The target is UPF0102 protein GXZ86_02520 from Eubacteriales. The site is one face of a helix near its N-terminus, together with neighboring strands and loops, and the binder is a nanobody (VHH).

Target sequence: MKKSYEKGLQGEQIAAQYLEAIGYKILKTRYRIIGGEIDLIVKDGDVTCFVEVKYRPDARLGDALDAITEKKLARIAYAKKVWLQEHPATKTRTDIVEITRAGVRLLKGE

Starting nanobody: QVQLVETGGGLVQPGGSLRLSCTASGFTFSNNVMTWYRQAPGKQRELVAVILPIDIPINYTDSVRGRFTISRDNTKNMVYLQMNSLKPEDTAVYYCNVAMKNSWGQGTQVTVSS

Co-folded model of the target and the binder:
Amino acid sequence: MKKSYEKGLQGEQIAAQYLEAIGYKILKTRYRIIGGEIDLIVKDGDVTCFVEVKYRPDARLGDALDAITEKKLARIAYAKKVWLQEHPATKTRTDIVEITRAGVRLLKGE
Amino acid sequence: QVQLVETGGGLVQPGGSLRLSCTASGFTFSNNVMTWYRQAPGKQRELVAVILPIDIPINYTDSVRGRFTISRDNTKNMVYLQMNSLKPEDTAVYYCNVAMKNSWGQGTQVTVSS
Repeated sequence: MKKSYEKGLQGEQIAAQYLEAIGYKILKTRYRIIGGEIDLIVKDGDVTCFVEVKYRPDARLGDALDAITEKKLARIAYAKKVWLQEHPATKTRTDIVEITRAGVRLLKGE
Repeated sequence: QVQLVETGGGLVQPGGSLRLSCTASGFTFSNNVMTWYRQAPGKQRELVAVILPIDIPINYTDSVRGRFTISRDNTKNMVYLQMNSLKPEDTAVYYCNVAMKNSWGQGTQVTVSS
């Protein structure tokens, strides 16, 4: 498990399984379209959550969370728009799931 | 093909201990998140504990934190739940599970009673 691509796939699997275990409904994993991508799309009750996964198994408690670039934000925003055209929802949220040696941290957005 | 078999339940007095075991097959055990749930009569199934793959910390529901310990043995494809300081409120059928594979075992009954 040395390179970022394989860690990315494992991190997304772990996040999806964790979220389902704690009561979320998994709608889509690795949603990819031309010009956009979202790691996970899930339901927290009646709220549709668009989830970015940060898998940092070597990070320690207190390490800084890397900012999401403006380019990445634009790709996420476009993918959300496309998803919502086909899957209308009245309540949405964008979340970050961070997985480190300290555990899982769920950062709920607005 | 996913099979989960829970054992180790029984009748125990308050303050006692039990160790539950779950044998898993039909998937790559070491790469998957494993959980314990419980369901008391007339209640919804509730999360007890979650254990991530190798070298990733364990999470617990608040009502069991400090009393229960989840662990796993990837060489035997087993997950465990050590339950200490048991209370009547812990009485339930206990299930292990692997998320996103839509498979459940029969569970094992834990009864805490004088």

None of these binders has been made or assayed, so every structure and binding effect here is a prediction. Numbering runs sequentially along each chain, without an antibody scheme.

At the start, Asn31 in CDR1 makes a backbone hydrogen bond to target Gln13. Binder Asn32 and Val33 hydrogen bond to target Gln17, as does Ala99 in CDR3, while the adjacent Met100 lies along the helix. CDR2 rests against target Ile14, Tyr18 and Val104, and framework residues Tyr37 and Leu47 meet target Ala21 and Ile22, respectively. Each candidate is built on the best design so far, the parent, and compared with it.

## Candidate 1

I58T is predicted to be very helpful. Ile58 in CDR2 has no consistent partner, whereas Thr58 packs against target Tyr18, and binder Asn59 picks up target Ile22. The smaller, more polar side chain may let this stretch settle against the helix. This candidate becomes the parent.

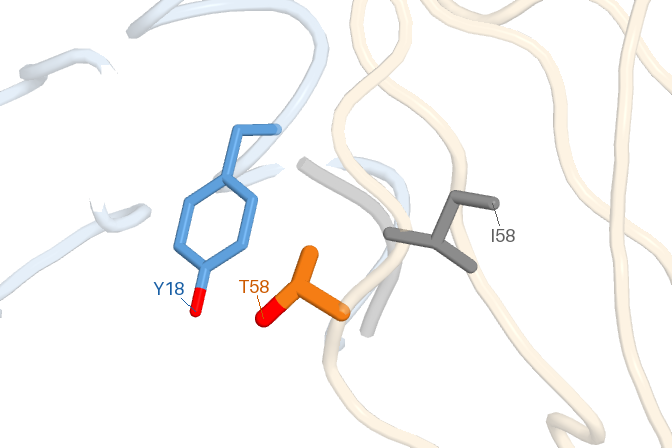
I58T beside target Tyr18, with the old side chain in gray, the new one in orange and the target in blue. Only one of the repeated predictions is pictured each time, with dashes for its possible hydrogen bonds; the discussion ignores those that don't recur across predictions.

## Candidate 2

With L52G+I56K+A99V, the modelled interface deteriorates sharply. In the parent, Leu52 touches target Val104, Ile56 meets target Arg101 and Gly103, and Ala99 sits against target Gln17 and Glu20. The variant cannot be placed reliably. Lost packing, a positive charge near arginine and crowding are all possible causes.

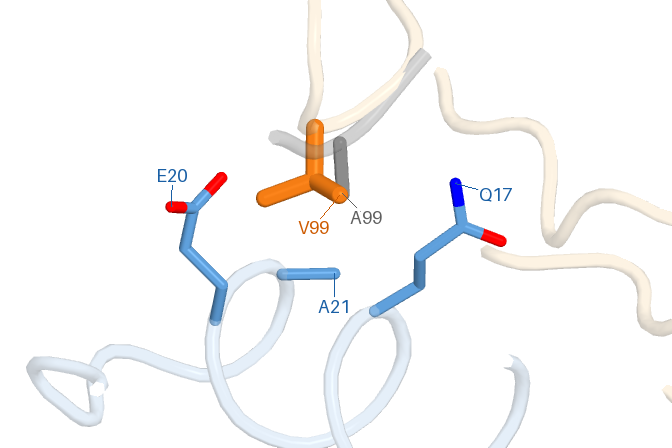
A99V overlaid on the parent's pose, with target Gln17, Glu20 and Ala21.

## Candidate 3

I54V is computed to be unfavorable. Ile54 in CDR2 only brushes target Tyr55, Ile99 and Thr100, and valine, one carbon smaller, keeps no lasting contact. Even this light touch appears to contribute.

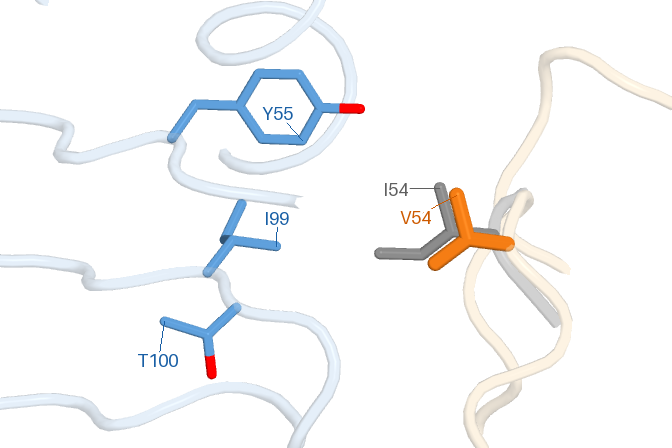
I54V with target Tyr55, Ile99 and Thr100.

## Candidate 4

T35V+V50N+N59H is predicted to be very damaging. Binder Thr35 and Val50 only graze the helix around target Ala21, but Asn59 hydrogen bonds to target Tyr18 and packs against it and Ile22. No dependable pose emerges. Histidine may disrupt that bond, or polar Asn50 may suit this nonpolar patch poorly.

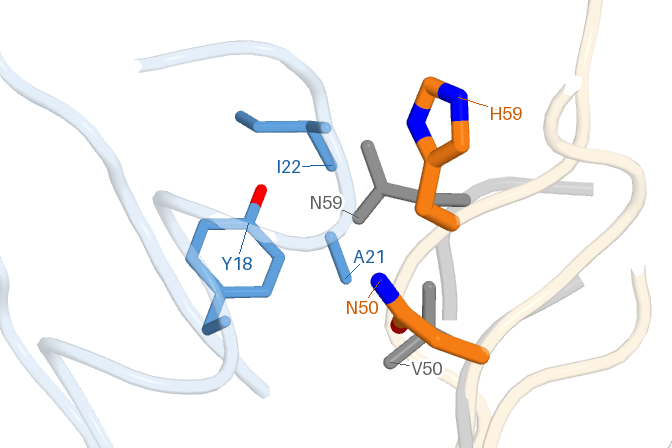
V50N and N59H with target Tyr18, Ala21 and Ile22.

## Candidate 5

T35Y+L52A+M100W is computed to be strongly unfavorable. The parent's Met100 spreads over target Ala16, Gln17, Glu20 and Ile26. A rigid indole may not follow that surface as flexible methionine does, though the variant's placement is uncertain and the other swaps could matter as much.

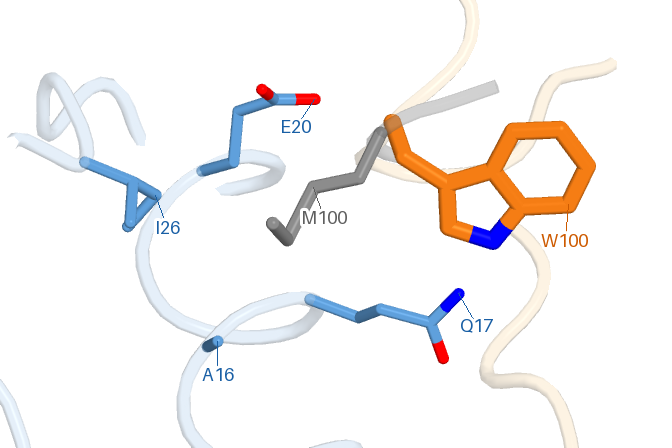
M100W overlaid on the parent's pose, with target Ala16, Gln17, Glu20 and Ile26.

## Candidate 6

N31I is predicted to be harmful. This CDR1 position keeps its backbone hydrogen bond to target Gln13 with either side chain, so the contacts do not explain the decline.

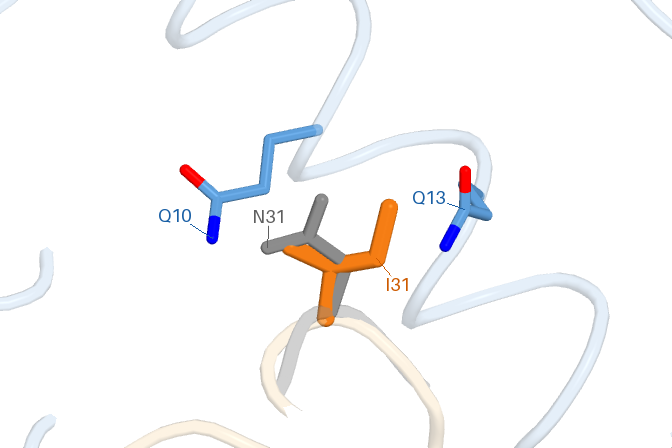
N31I with target Gln10 and Gln13.

## Candidate 7

Under L52M+I56L+M100I, the modelled interface deteriorates badly. The original residues cover target Val104, the target's Arg101 loop and the helix, respectively, while the variant finds no clear position. All three replacements are hydrophobic, which suggests that shape matters at one or more of these sites.

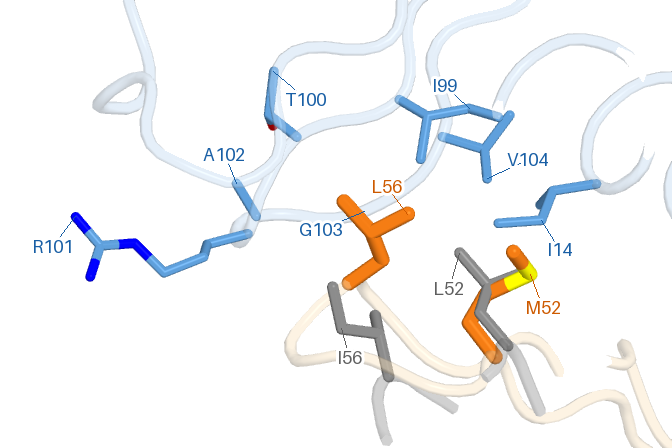
I56L and L52M overlaid on the parent's pose, with target Ile14 and Ile99 through Val104.

## Candidate 8

L52A+P53D+N59S is predicted to be damaging. The nanobody docks differently. Position 52 trades packing against target Val104 for a faint touch on Gln10 and Ile14, position 53 trades target Ile14 for a backbone hydrogen bond to Gln10, and Ser59 loses target Tyr18 and Ile22. The new bond apparently cannot repay these losses.

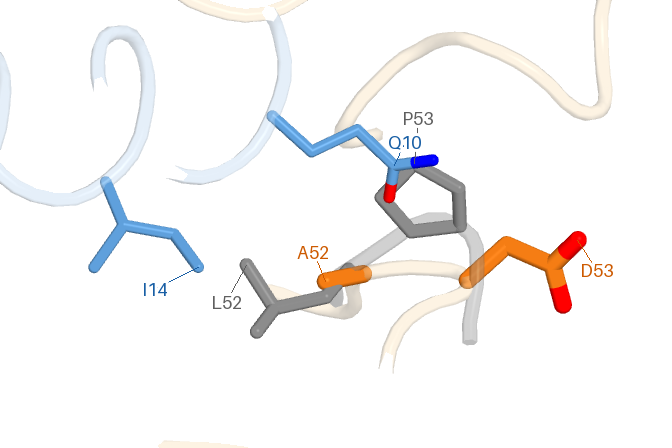
L52A and P53D with target Gln10 and Ile14, the parent overlaid on the new pose.

## Candidate 9

N31W+L52Y+N59E is predicted to be very harmful, with no trustworthy pose. Large rings replace binder residues beside target Gln13 and Val104, and a charge replaces the amide that bonds to target Tyr18. Either crowding or burial of that charge could be responsible.

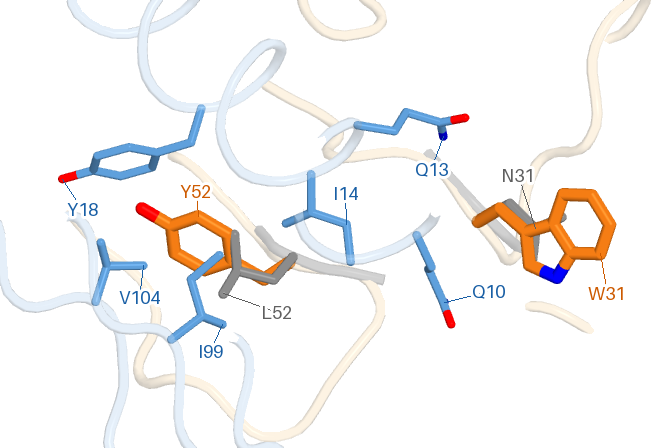
N31W and L52Y overlaid on the parent's pose, with target Gln13, Ile14, Tyr18 and Val104.

## Candidate 10

P53F is computed to be highly unfavorable. Pro53 in CDR2 rests on target Ile14, and with phenylalanine the complex is poorly defined. Proline is compact and restricts the backbone, so it probably supports both the fit and the loop's shape.

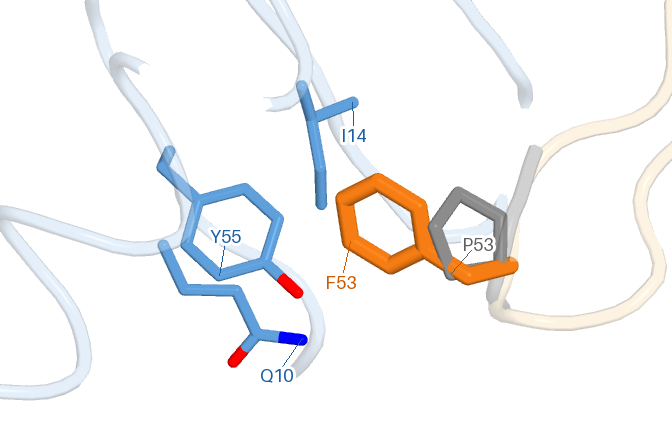
P53F overlaid on the parent's pose, with target Gln10, Ile14 and Tyr55.

## Candidate 11

With V33I+L52T+T58I, the modelled interface deteriorates greatly, leaving no reliable placement. These swaps enlarge Val33 against target Ile14 and Gln17, shorten Leu52 beside target Val104, and remove the threonine on target Tyr18. Undoing I58T likely contributes, given candidate 1.

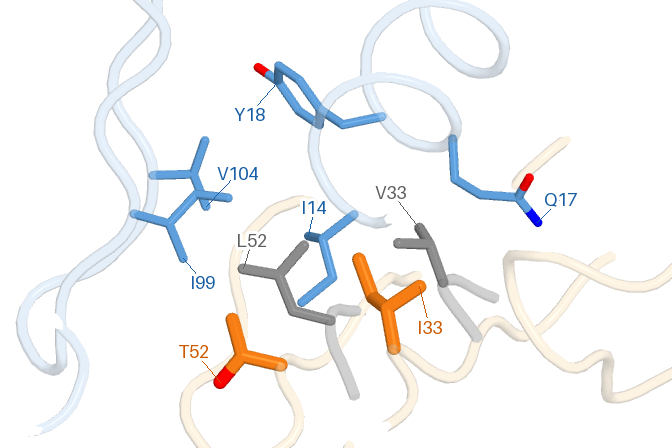
V33I and L52T with target Ile14, Gln17, Tyr18, Ile99 and Val104.

## Candidate 12

A99L is predicted to be severely damaging. Ala99 in CDR3 nestles against target Gln17 and Glu20, with a backbone hydrogen bond to the former. The leucine variant has no convincing pose, suggesting there is room for little more than a methyl group.

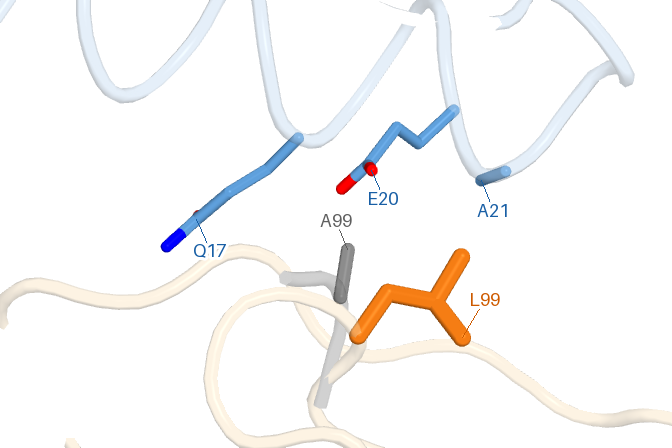
A99L with target Gln17, Glu20 and Ala21.

## Candidate 13

N31V+L52W+P53D is computed to be very unfavorable. The parent's residues meet target Gln13, Val104 and Ile14, respectively, and the variant's contacts cannot be assigned. P53D also occurs in the less damaging candidate 8, so its companions, perhaps the bulky tryptophan, seem to matter.

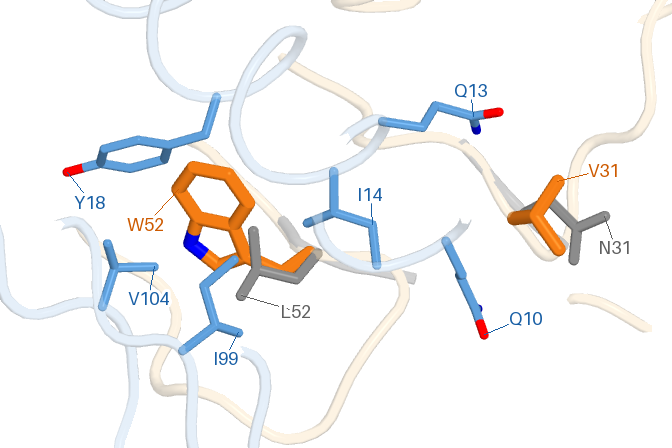
L52W and N31V overlaid on the parent's pose, with target Gln13, Ile14, Tyr18 and Val104.

## Candidate 14

V33S+L52I+P53R is predicted to be highly harmful, and the docking is unresolved. Binder Val33 and Pro53 both cover target Ile14, so polar replacements plausibly spoil that hydrophobic contact. The altered branching at binder position 52, beside target Val104, may add to the cost.

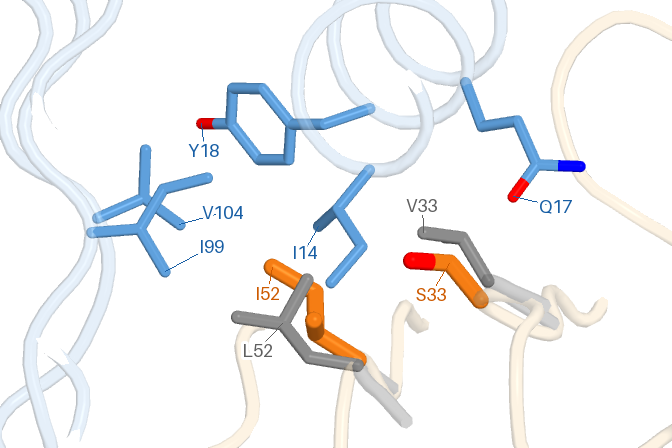
L52I and V33S overlaid on the parent's pose, with target Ile14, Gln17, Tyr18 and Val104.

## Candidate 15

After N32Y+L52M+A99Y, the modelled interface deteriorates steeply and no firm pose remains. Binder Asn32 and Ala99 both hydrogen bond to target Gln17, and tyrosines could crowd it. That fits candidate 12, although these swaps cannot be separated.

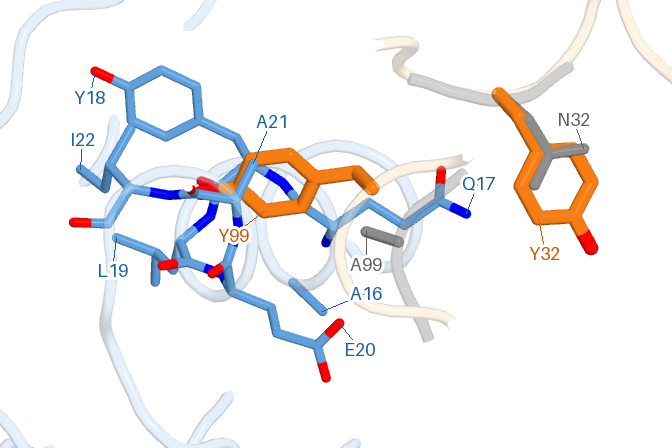
A99Y and N32Y overlaid on the parent's pose, with target Ala16 through Ile22.

## Candidate 16

V33N is predicted to be strongly damaging. Val33 in CDR1 packs against target Ile14 and Gln17 and makes a backbone hydrogen bond to the latter. Asparagine is similar in size yet gives no credible pose, pointing to a need for nonpolar surface here.

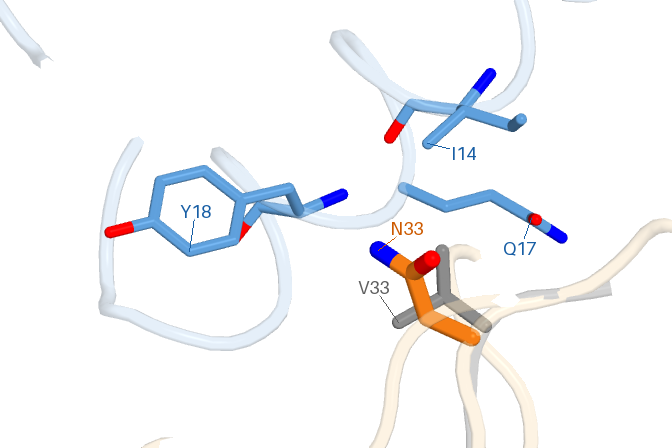
V33N overlaid on the parent's pose, with target Ile14, Gln17 and Tyr18.

## Candidate 17

V33L+I54L+V98L is computed to be markedly unfavorable. Binder Val33 sits firmly on the helix, while Ile54 and Val98 only skim the target, the latter at Gln17. Leucine may have an unsuitable shape at any of them, but without a settled pose the cause stays open.

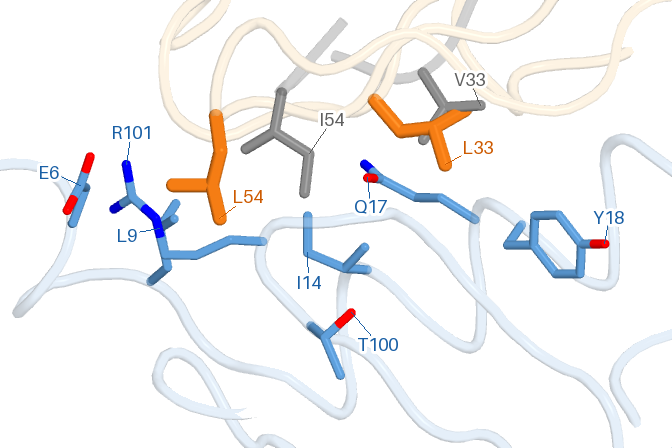
V33L and I54L with target Glu6, Leu9, Ile14, Gln17, Tyr18, Thr100 and Arg101.

## Candidate 18

N31I+N32K+I56V is predicted to be advantageous and becomes the parent. Ile31 packs against target Leu9, and its backbone hydrogen bond moves from target Gln13 to Gln17. Lys32 only grazes that glutamine, giving up Asn32's hydrogen bond, while Val56 keeps target Arg101 and Gly103.

Elsewhere in the binder, Leu52 gains target Ile14 and Tyr18, Val33 shifts from target Ile14 to Tyr18, Asn59 loses target Ile22, and Ala99 loses its bond to target Gln17. The added hydrophobic packing may outweigh these losses. Since N31I alone is computed to be unfavorable, context seems important, and no single swap can take the credit.

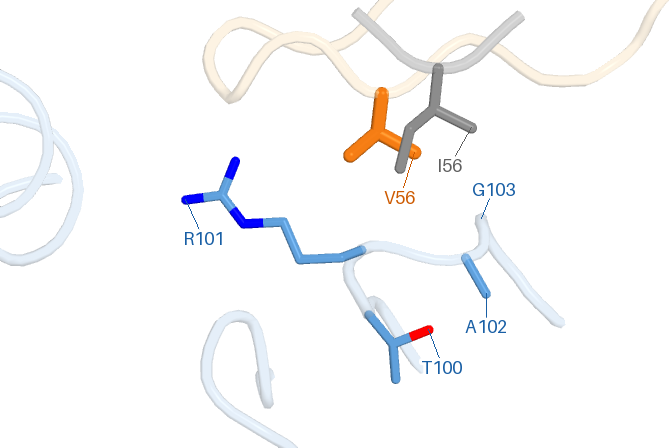
I56V with target Thr100, Arg101, Ala102 and Gly103.

## Candidate 19

K32R+P53V+I54L is predicted to be very harmful. In the new parent, Lys32 is barely engaged, Pro53 rests on target Leu9 and Ile14, and Ile54 meets target Glu6 and makes a backbone hydrogen bond to target Arg101. The variant's placement is unclear. Losing proline is a plausible cause, given candidate 10, but is not isolated here.

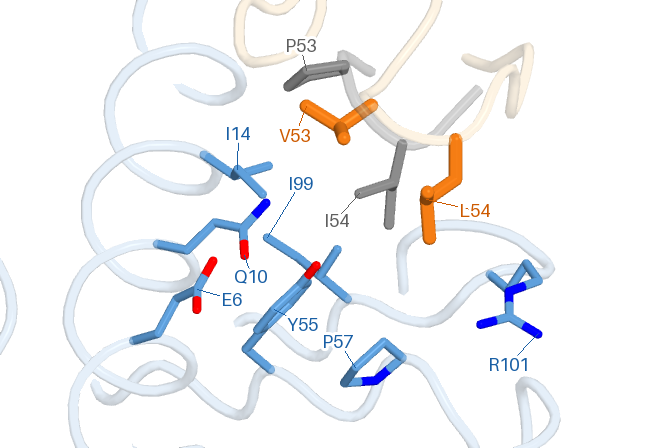
I54L and P53V with target Glu6, Ile14, Tyr55, Ile99 and Arg101.

## The best design and its lessons

The best overall is candidate 18, which carries N31I+N32K+I56V+I58T. Its interface is confidently modelled and is computed to be far more favorable than the starting one.

Final nanobody: QVQLVETGGGLVQPGGSLRLSCTASGFTFSIKVMTWYRQAPGKQRELVAVILPIDVPTNYTDSVRGRFTISRDNTKNMVYLQMNSLKPEDTAVYYCNVAMKNSWGQGTQVTVSS

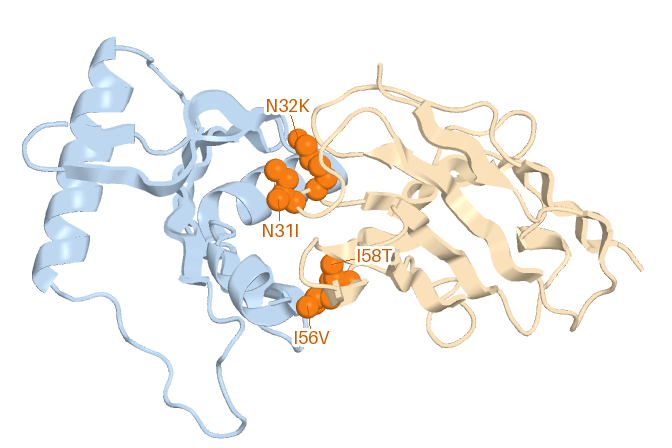
The whole final complex, with the target pale blue, the binder pale orange and side chains changed from the start as orange spheres.

The predictions favor close, mostly nonpolar packing along the target helix, with hydrogen bonds to its Gln17, Tyr18, Glu20 and Ala21. On the binder, that means a compact nonpolar Val33, a rigid Pro53, a small Ala99, the reach of Ile54, and threonine over isoleucine at 58, each supported by a single swap. Hydrophobic Leu52, hydrogen-bonding Asn59 and flexible Met100 also carry the interface, although they are only varied alongside other positions. Framework Tyr37 and Leu47 hold the end of the helix and are never varied.

The predictions also favor keeping binder Ile31, Lys32 and Val56 as a set. They argue against bulk at binder positions 53 and 99, polarity at 33 and shortening at 54, and against assuming that one hydrophobic side chain can stand in for another.